Reading a minibinder interface with a CDI immunity protein

The surface this minibinder covers is made of short helical stretches and the loops that follow them, where acidic side chains, exposed backbone and a few hydrophobic groups lie close together. It belongs to a CDI immunity protein domain-containing protein from Eubacteriales. The binder, 78 residues long, meets it with two helices and the loop between them.

Target sequence, possibly one domain of the protein: MRVRIKYSGKYVSEYSPMINYFNRLNDKDFKEAITLFSKDCGFGIDYYSCSFASNWHPLEDGYFESGVQFVDSSGGNERKVIVDYATFYKFLKMACDDYLEDHPEEQNKVEEALKTIRDRYNI

Starting binder: GKEEAMREILEYALYQYEKKPNFTEADMENLSSKVKKFLKKIGASEEEFIKFIEKQDMSESLRDLYFKLRYNLLYKNN

This is the structural model for those sequences.
Amino acid sequence: MRVRIKYSGKYVSEYSPMINYFNRLNDKDFKEAITLFSKDCGFGIDYYSCSFASNWHPLEDGYFESGVQFVDSSGGNERKVIVDYATFYKFLKMACDDYLEDHPEEQNKVEEALKTIRDRYNI
Amino acid sequence: GKEEAMREILEYALYQYEKKPNFTEADMENLSSKVKKFLKKIGASEEEFIKFIEKQDMSESLRDLYFKLRYNLLYKNN
Repeated sequence: MRVRIKYSGKYVSEYSPMINYFNRLNDKDFKEAITLFSKDCGFGIDYYSCSFASNWHPLEDGYFESGVQFVDSSGGNERKVIVDYATFYKFLKMACDDYLEDHPEEQNKVEEALKTIRDRYNI
Repeated sequence: GKEEAMREILEYALYQYEKKPNFTEADMENLSSKVKKFLKKIGASEEEFIKFIEKQDMSESLRDLYFKLRYNLLYKNN
């Protein structure tokens, strides 16, 4: 397991599903997640998932109008948070920076995905 | 109205279909299950929905999605 986000601010409890999501992905799964995020697709594995509002229809019980939902079921109870796109991007950027420390050859590809995401949400 | 609601369901389905790379049979089963639930909530049958799609100007993506939806909603075991 790799700690990608070393965040200890006032949001640690509130954002723990998102922080745990990024901190539990191995490099292979992290690379796949970034690719899917750039295509407006969520990615989930084991007890952790990330989905965008566009993945949900208003007729669904779990529907939310905007933002990104993270679900963490690893503790026996489901914990979830919906964050706005700017907050999502902030933590995604932190995780990507950590990933790139070990994968500098992927910098252009990762930055292109990050730009696509920024452009989609006007960040 | 019912027709507008069916259009919104179709637009949703097409977006999910077009954006995901390597759309698997499991992805199609999940999408079809959601569409069936949505149609029930708006009071439309699967047959009505398929006929509605047949009246649309079909891009290649929509035509491909149409055949998969038709199979999954009308012919595959529900």

Every structure and binding effect described here comes from computer prediction, not measurement. Each variant makes one change to the reference, meaning the best design so far, and is compared with it.

Does the binder's first helix need the hydroxyl that Y15F removes? Result: The variant is expected to be a much weaker binder. Y15 forms a hydrogen bond with target D40, which phenylalanine cannot do, and the variant has no reliable bound position. Since the ring is retained, the hydroxyl appears to be important.

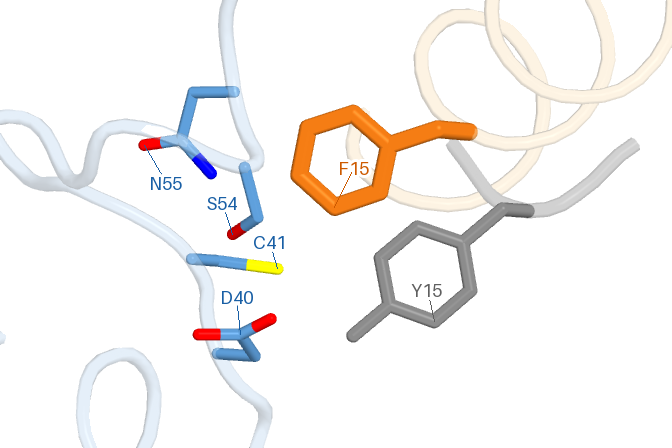
Y15F near target D40, C41, S54 and N55, with the old side chain in gray, the new one in orange and target residues in blue. Each close-up shows one of several predicted models, with close polar atoms joined by dashes; some don't hold up in repeat predictions, and the text doesn't count them.

What happens when F38K puts a charge on the second helix? Result: A much weaker binder is expected. F38 rests against target H57, L59 and E60, whereas the lysine variant cannot be placed with confidence. Lysine might seem a natural partner for E60, but the site probably favors nonpolar packing over another charge.

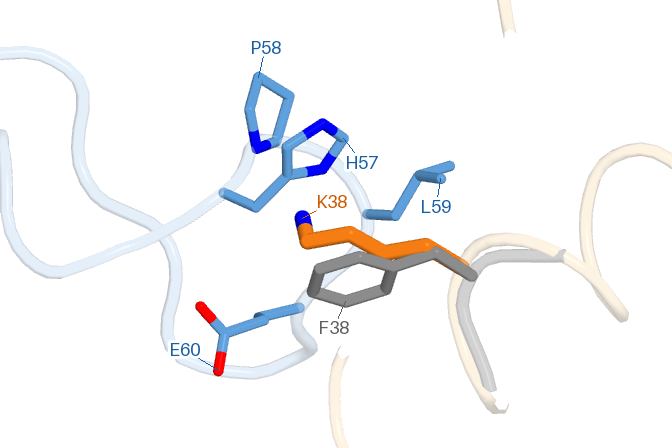
F38K, overlaid on the reference pose, beside target H57, L59 and E60.

Can one polar side chain stand in for another, as in Q16H? Result: This design is expected to bind far more weakly. Q16, on the first helix, hydrogen-bonds to the backbone of target S54, and no convincing complex emerges with histidine. A rigid ring may be unable to put a bonding group where the flexible glutamine does.

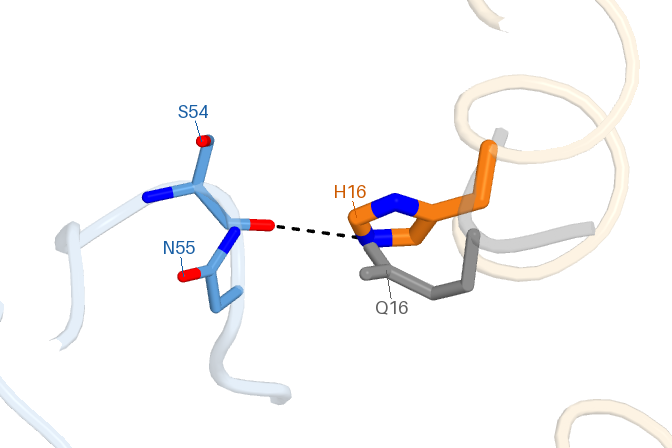
Q16H shown with target S54 and N55.

How does a larger aromatic group, Y12W, fare on the first helix? Result: It is expected to make a much stronger binder, and the variant becomes the reference. Tyrosine lies against target H57 and hydrogen-bonds to the N55 backbone. Tryptophan keeps only the H57 contact in this model, so the contacts alone do not explain the gain. Its broader ring may cover the surface better.

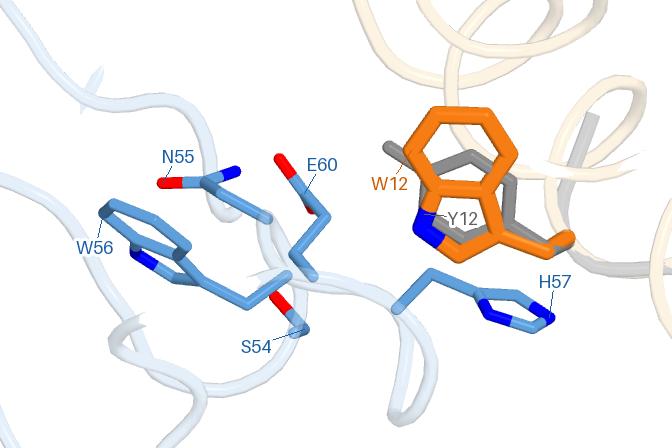
Y12W alongside target N55, W56, H57 and E60.

Does it matter which positive residue the second helix carries, as tested by K34R? Result: Arginine is expected to give a stronger binder, and is carried forward with W12. Lysine lies against target E60 and forms a salt bridge with it. Arginine keeps the bridge and adds a hydrogen bond to the target's N55 backbone, while binder W12 gains contact with target W56. The branched, flat tip of arginine probably helps by serving both partners at once.

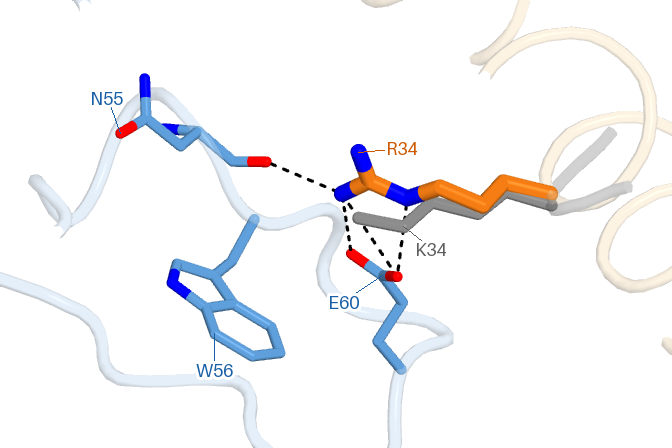
K34R with target N55, W56 and E60.

What if R34A trims that side chain to a methyl group? Result: Binding is predicted to be much weaker. Alanine can supply neither the salt bridge to target E60 nor the hydrogen bond to N55, and the binder's placement becomes uncertain. Alanine suits helices, but this position seems to need reach and charge.

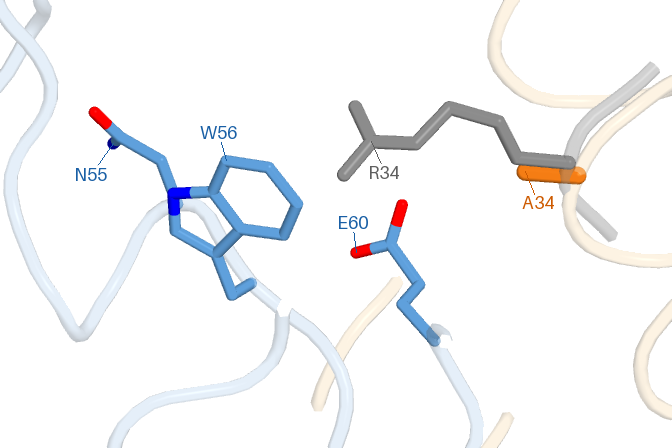
R34A next to target N55, W56 and E60.

Toward the end of the first helix, what does K19H do? Result: The variant is expected to be a weaker binder. In the reference, K19 lies along target D40 and C41, hydrogen-bonding to the D40 backbone and to S54. Histidine only grazes target K39 and C41. Being shorter and mostly neutral, it is probably a poorer match for this acidic loop.

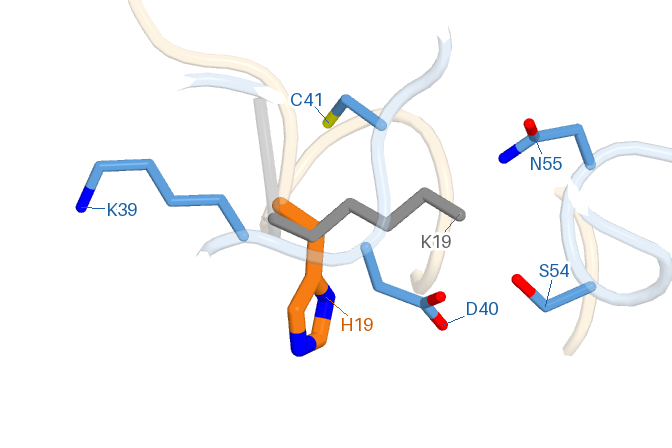
K19H among target K39, D40, C41 and S54.

Could Y15R pair the binder with the target's acidic D40? Result: A weaker binder is expected. The tyrosine's hydrogen bond to D40 disappears and arginine finds no lasting contact, although binder K20 picks up target L36. Together with Y15F, this suggests that a well-placed hydroxyl matters more here than either a ring or an opposite charge alone.

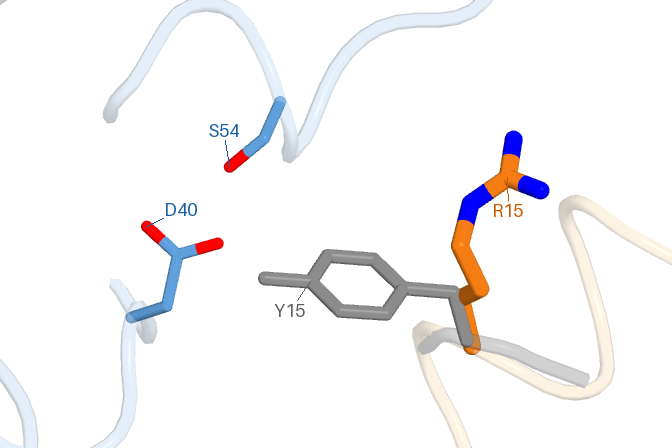
Y15R in relation to target D40 and S54.

Would a small hydrogen-bonding residue serve on the first helix, as in Q16S? Result: The serine variant is expected to be a far weaker binder. Without the glutamine that reaches the backbone of target S54, it has no dependable bound arrangement. Serine and histidine can both form hydrogen bonds, so glutamine's length and geometry are the likely distinction.

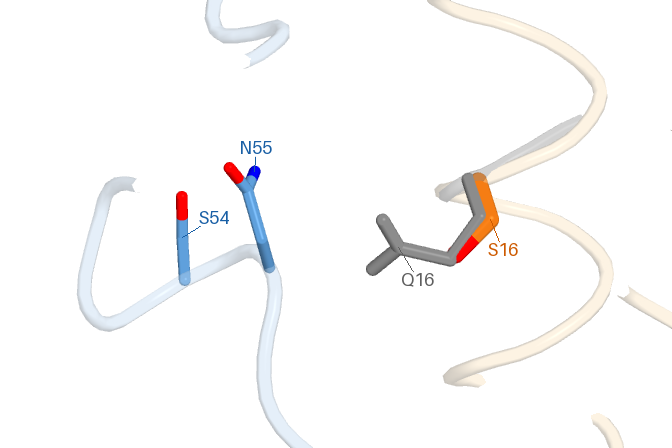
Q16S beside target S54 and N55.

What follows from reversing a charge with K19E? Result: Predicted binding falls sharply. Lysine's contacts with target D40, C41 and S54 give way to a complex too uncertain to interpret. Repulsion between glutamate and D40 would explain why this change costs more than histidine does at the same position.

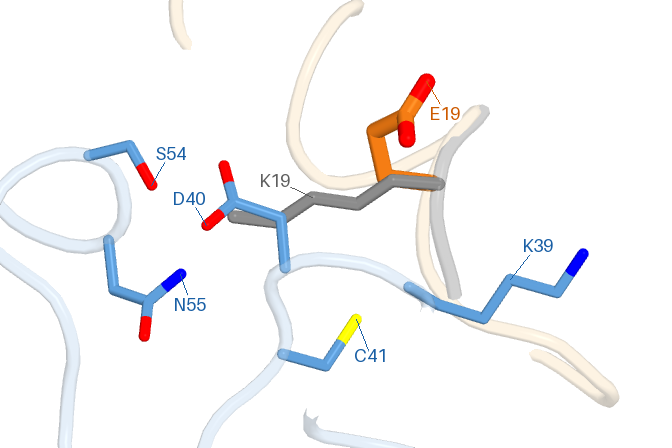
K19E near target K39, D40, C41 and S54.

Can arginine's flat tip take the place of a ring in F38R? Result: This variant is expected to be a much weaker binder. Phenylalanine sits against target H57, L59 and E60, but arginine, like lysine, leaves the binder without a trustworthy position. The cost of partly burying a charge beside L59 may outweigh any attraction to E60.

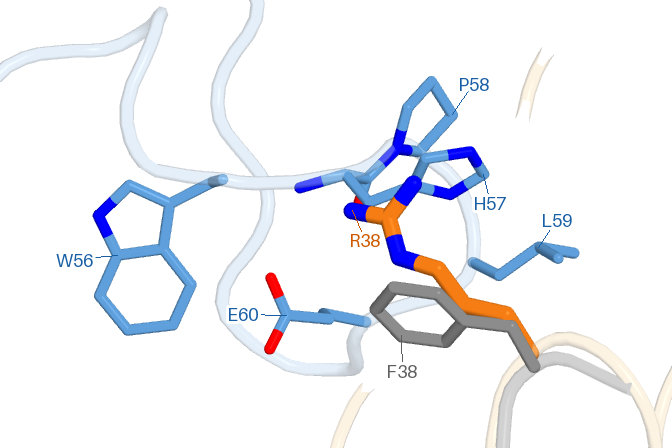
F38R, overlaid on the reference pose, with target W56, H57, L59 and E60.

How does the first helix respond to a polar side chain in I9Q? Result: A far weaker binder is expected. I9 only brushes target H57 and L59, yet the glutamine variant yields no credible complex. Such light contacts do not account for so large an effect. Isoleucine may help exclude water or support the binder's own helix packing.

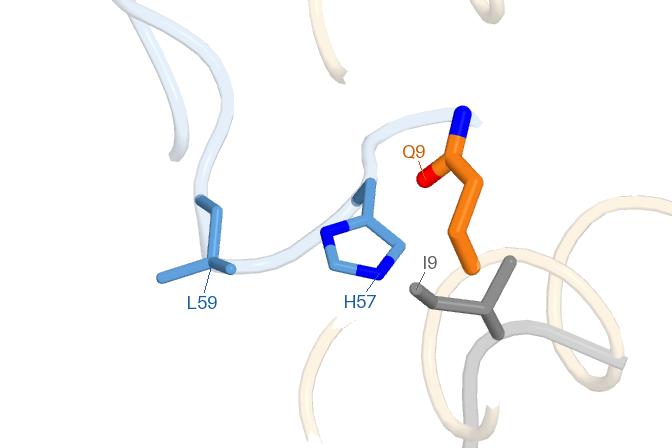
I9Q shown with target H57 and L59.

What does P21E do in the loop between the binder's helices? Result: It is expected to make the binder much weaker. Proline nestles against target L36 and K39, and glutamate trades that fit for a salt bridge with K39. Elsewhere, binder W12 loses target W56 and binder K19 loses its hydrogen bond to target S54. Proline may both fill this spot and hold the loop in shape, roles a new charge pair does not replace.

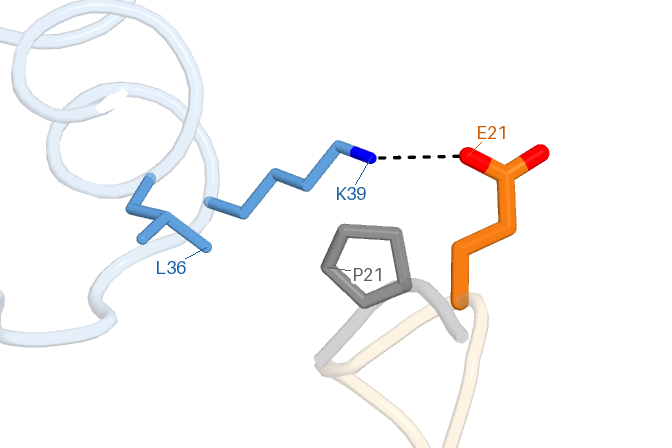
P21E next to target L36 and K39.

How does a branched aliphatic residue compare with the ring in F38I? Result: The variant is expected to be a much stronger binder and becomes the reference, keeping W12 and R34. Isoleucine touches the same target residues as phenylalanine: H57, L59 and E60. The differences appear on the first helix, where binder I9 now presses against target H57, W12 against E60 and Q16 against N55, although K19 gives up its bond to target S54. A smaller side chain that is still nonpolar may let the whole binder settle closer.

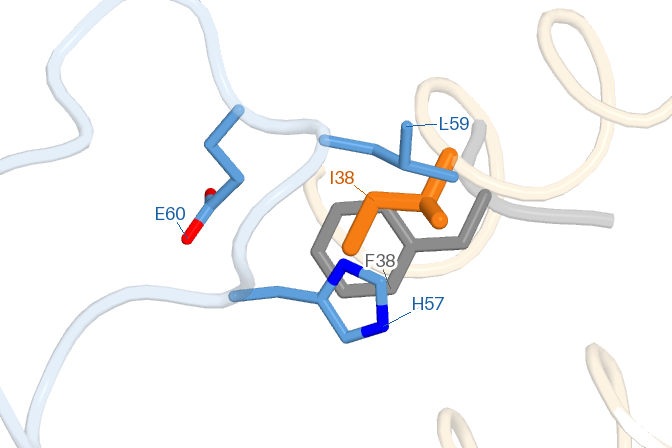
F38I beside target H57, L59 and E60.

Does the same kind of swap suit the first helix, with W12I? Result: Here a much weaker binder is expected. In the current reference, W12 contacts target W56, H57 and E60 and hydrogen-bonds to the N55 backbone, while isoleucine retains only H57. Its neighbors rearrange too. Binder E8 gains a hydrogen bond to H57 and Y15 leans on target D40, but I9 loses its packing with H57. Binder Q16 moves its hydrogen bond from the S54 backbone to that of N55 and stops packing against N55. The new contacts apparently cannot make up for the missing ring.

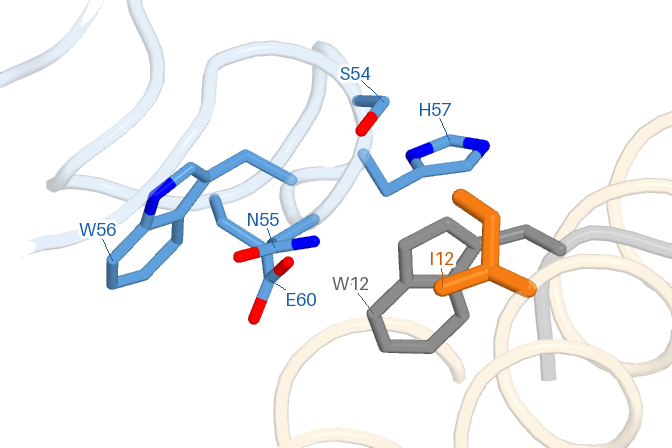
W12I with target S54, N55, W56, H57 and E60.

What if E8L exchanges a charge for a hydrophobic group on the first helix? Result: The variant is expected to bind about as well as the reference, which stays unchanged. Glutamate and leucine each just skim target H57, so this position probably lies too near the edge for the swap to matter.

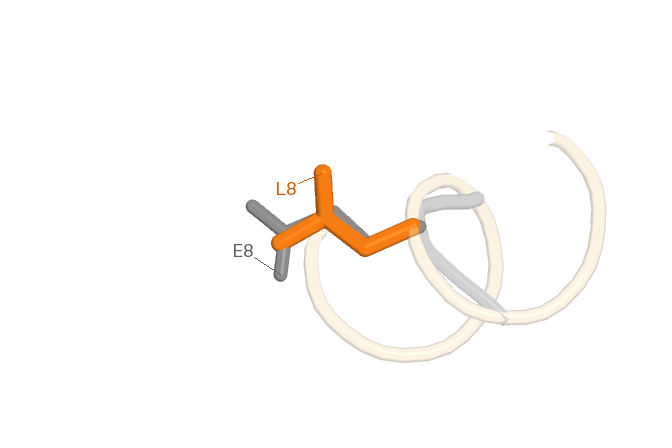
E8L on the binder, with no target residue close enough to be drawn.

Can a small polar residue do tryptophan's job in W12S? Result: Serine is expected to give a far weaker binder. The hydrogen bond to target N55 and the packing across W56, H57 and E60 shrink to a glancing contact with H57. Given the tyrosine and isoleucine results, a broad aromatic surface looks like the preference here.

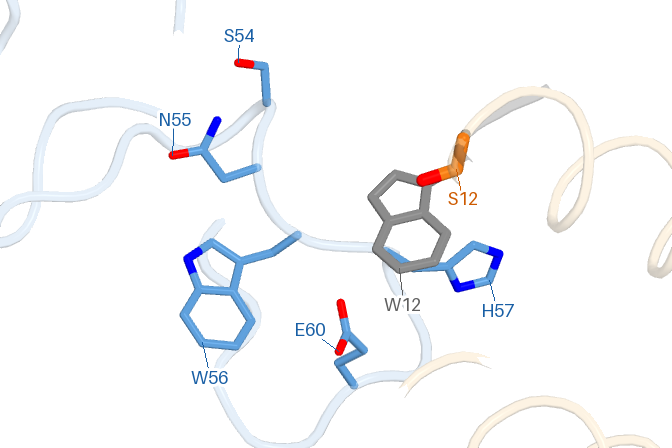
W12S near target N55, W56, H57 and E60.

The best design overall is Y12W/K34R/F38I. It is expected to be a much stronger binder than the start, and its interface is modelled with confidence.

Final binder: GKEEAMREILEWALYQYEKKPNFTEADMENLSSRVKKILKKIGASEEEFIKFIEKQDMSESLRDLYFKLRYNLLYKNN

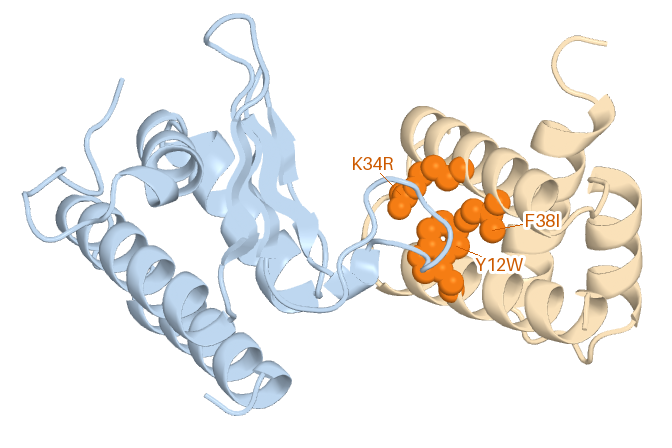
The whole final complex, with the target in pale blue, the binder in pale orange and the side chains of Y12W/K34R/F38I as orange spheres.

For this target, the predictions favor well-fitted nonpolar packing around the loop from W56 to E60. On the binder, that means a broad tryptophan at position 12, a compact hydrophobic isoleucine at 38 and a supporting isoleucine at 9. Long polar side chains surround them: binder R34 links target E60 to the N55 backbone, and Q16 reaches the S54 backbone. Binder K41 also bonds to the target's L59 backbone and pairs with D61, though no variant tests its importance.

At the target's other patch, from L36 to C41, the predictions favor the hydroxyl of binder Y15 and the positive charge of K19 facing target D40, with binder P21 against L36 and K39. Binder position 8 appears more forgiving. The changes to avoid in the binder are positive charge at 38, acids at 19 or 21, a polar residue at 9, and shorter side chains at 12, 16 or 34. Throughout, a nearby opposite charge is a poor reason to give up a side chain that already fits.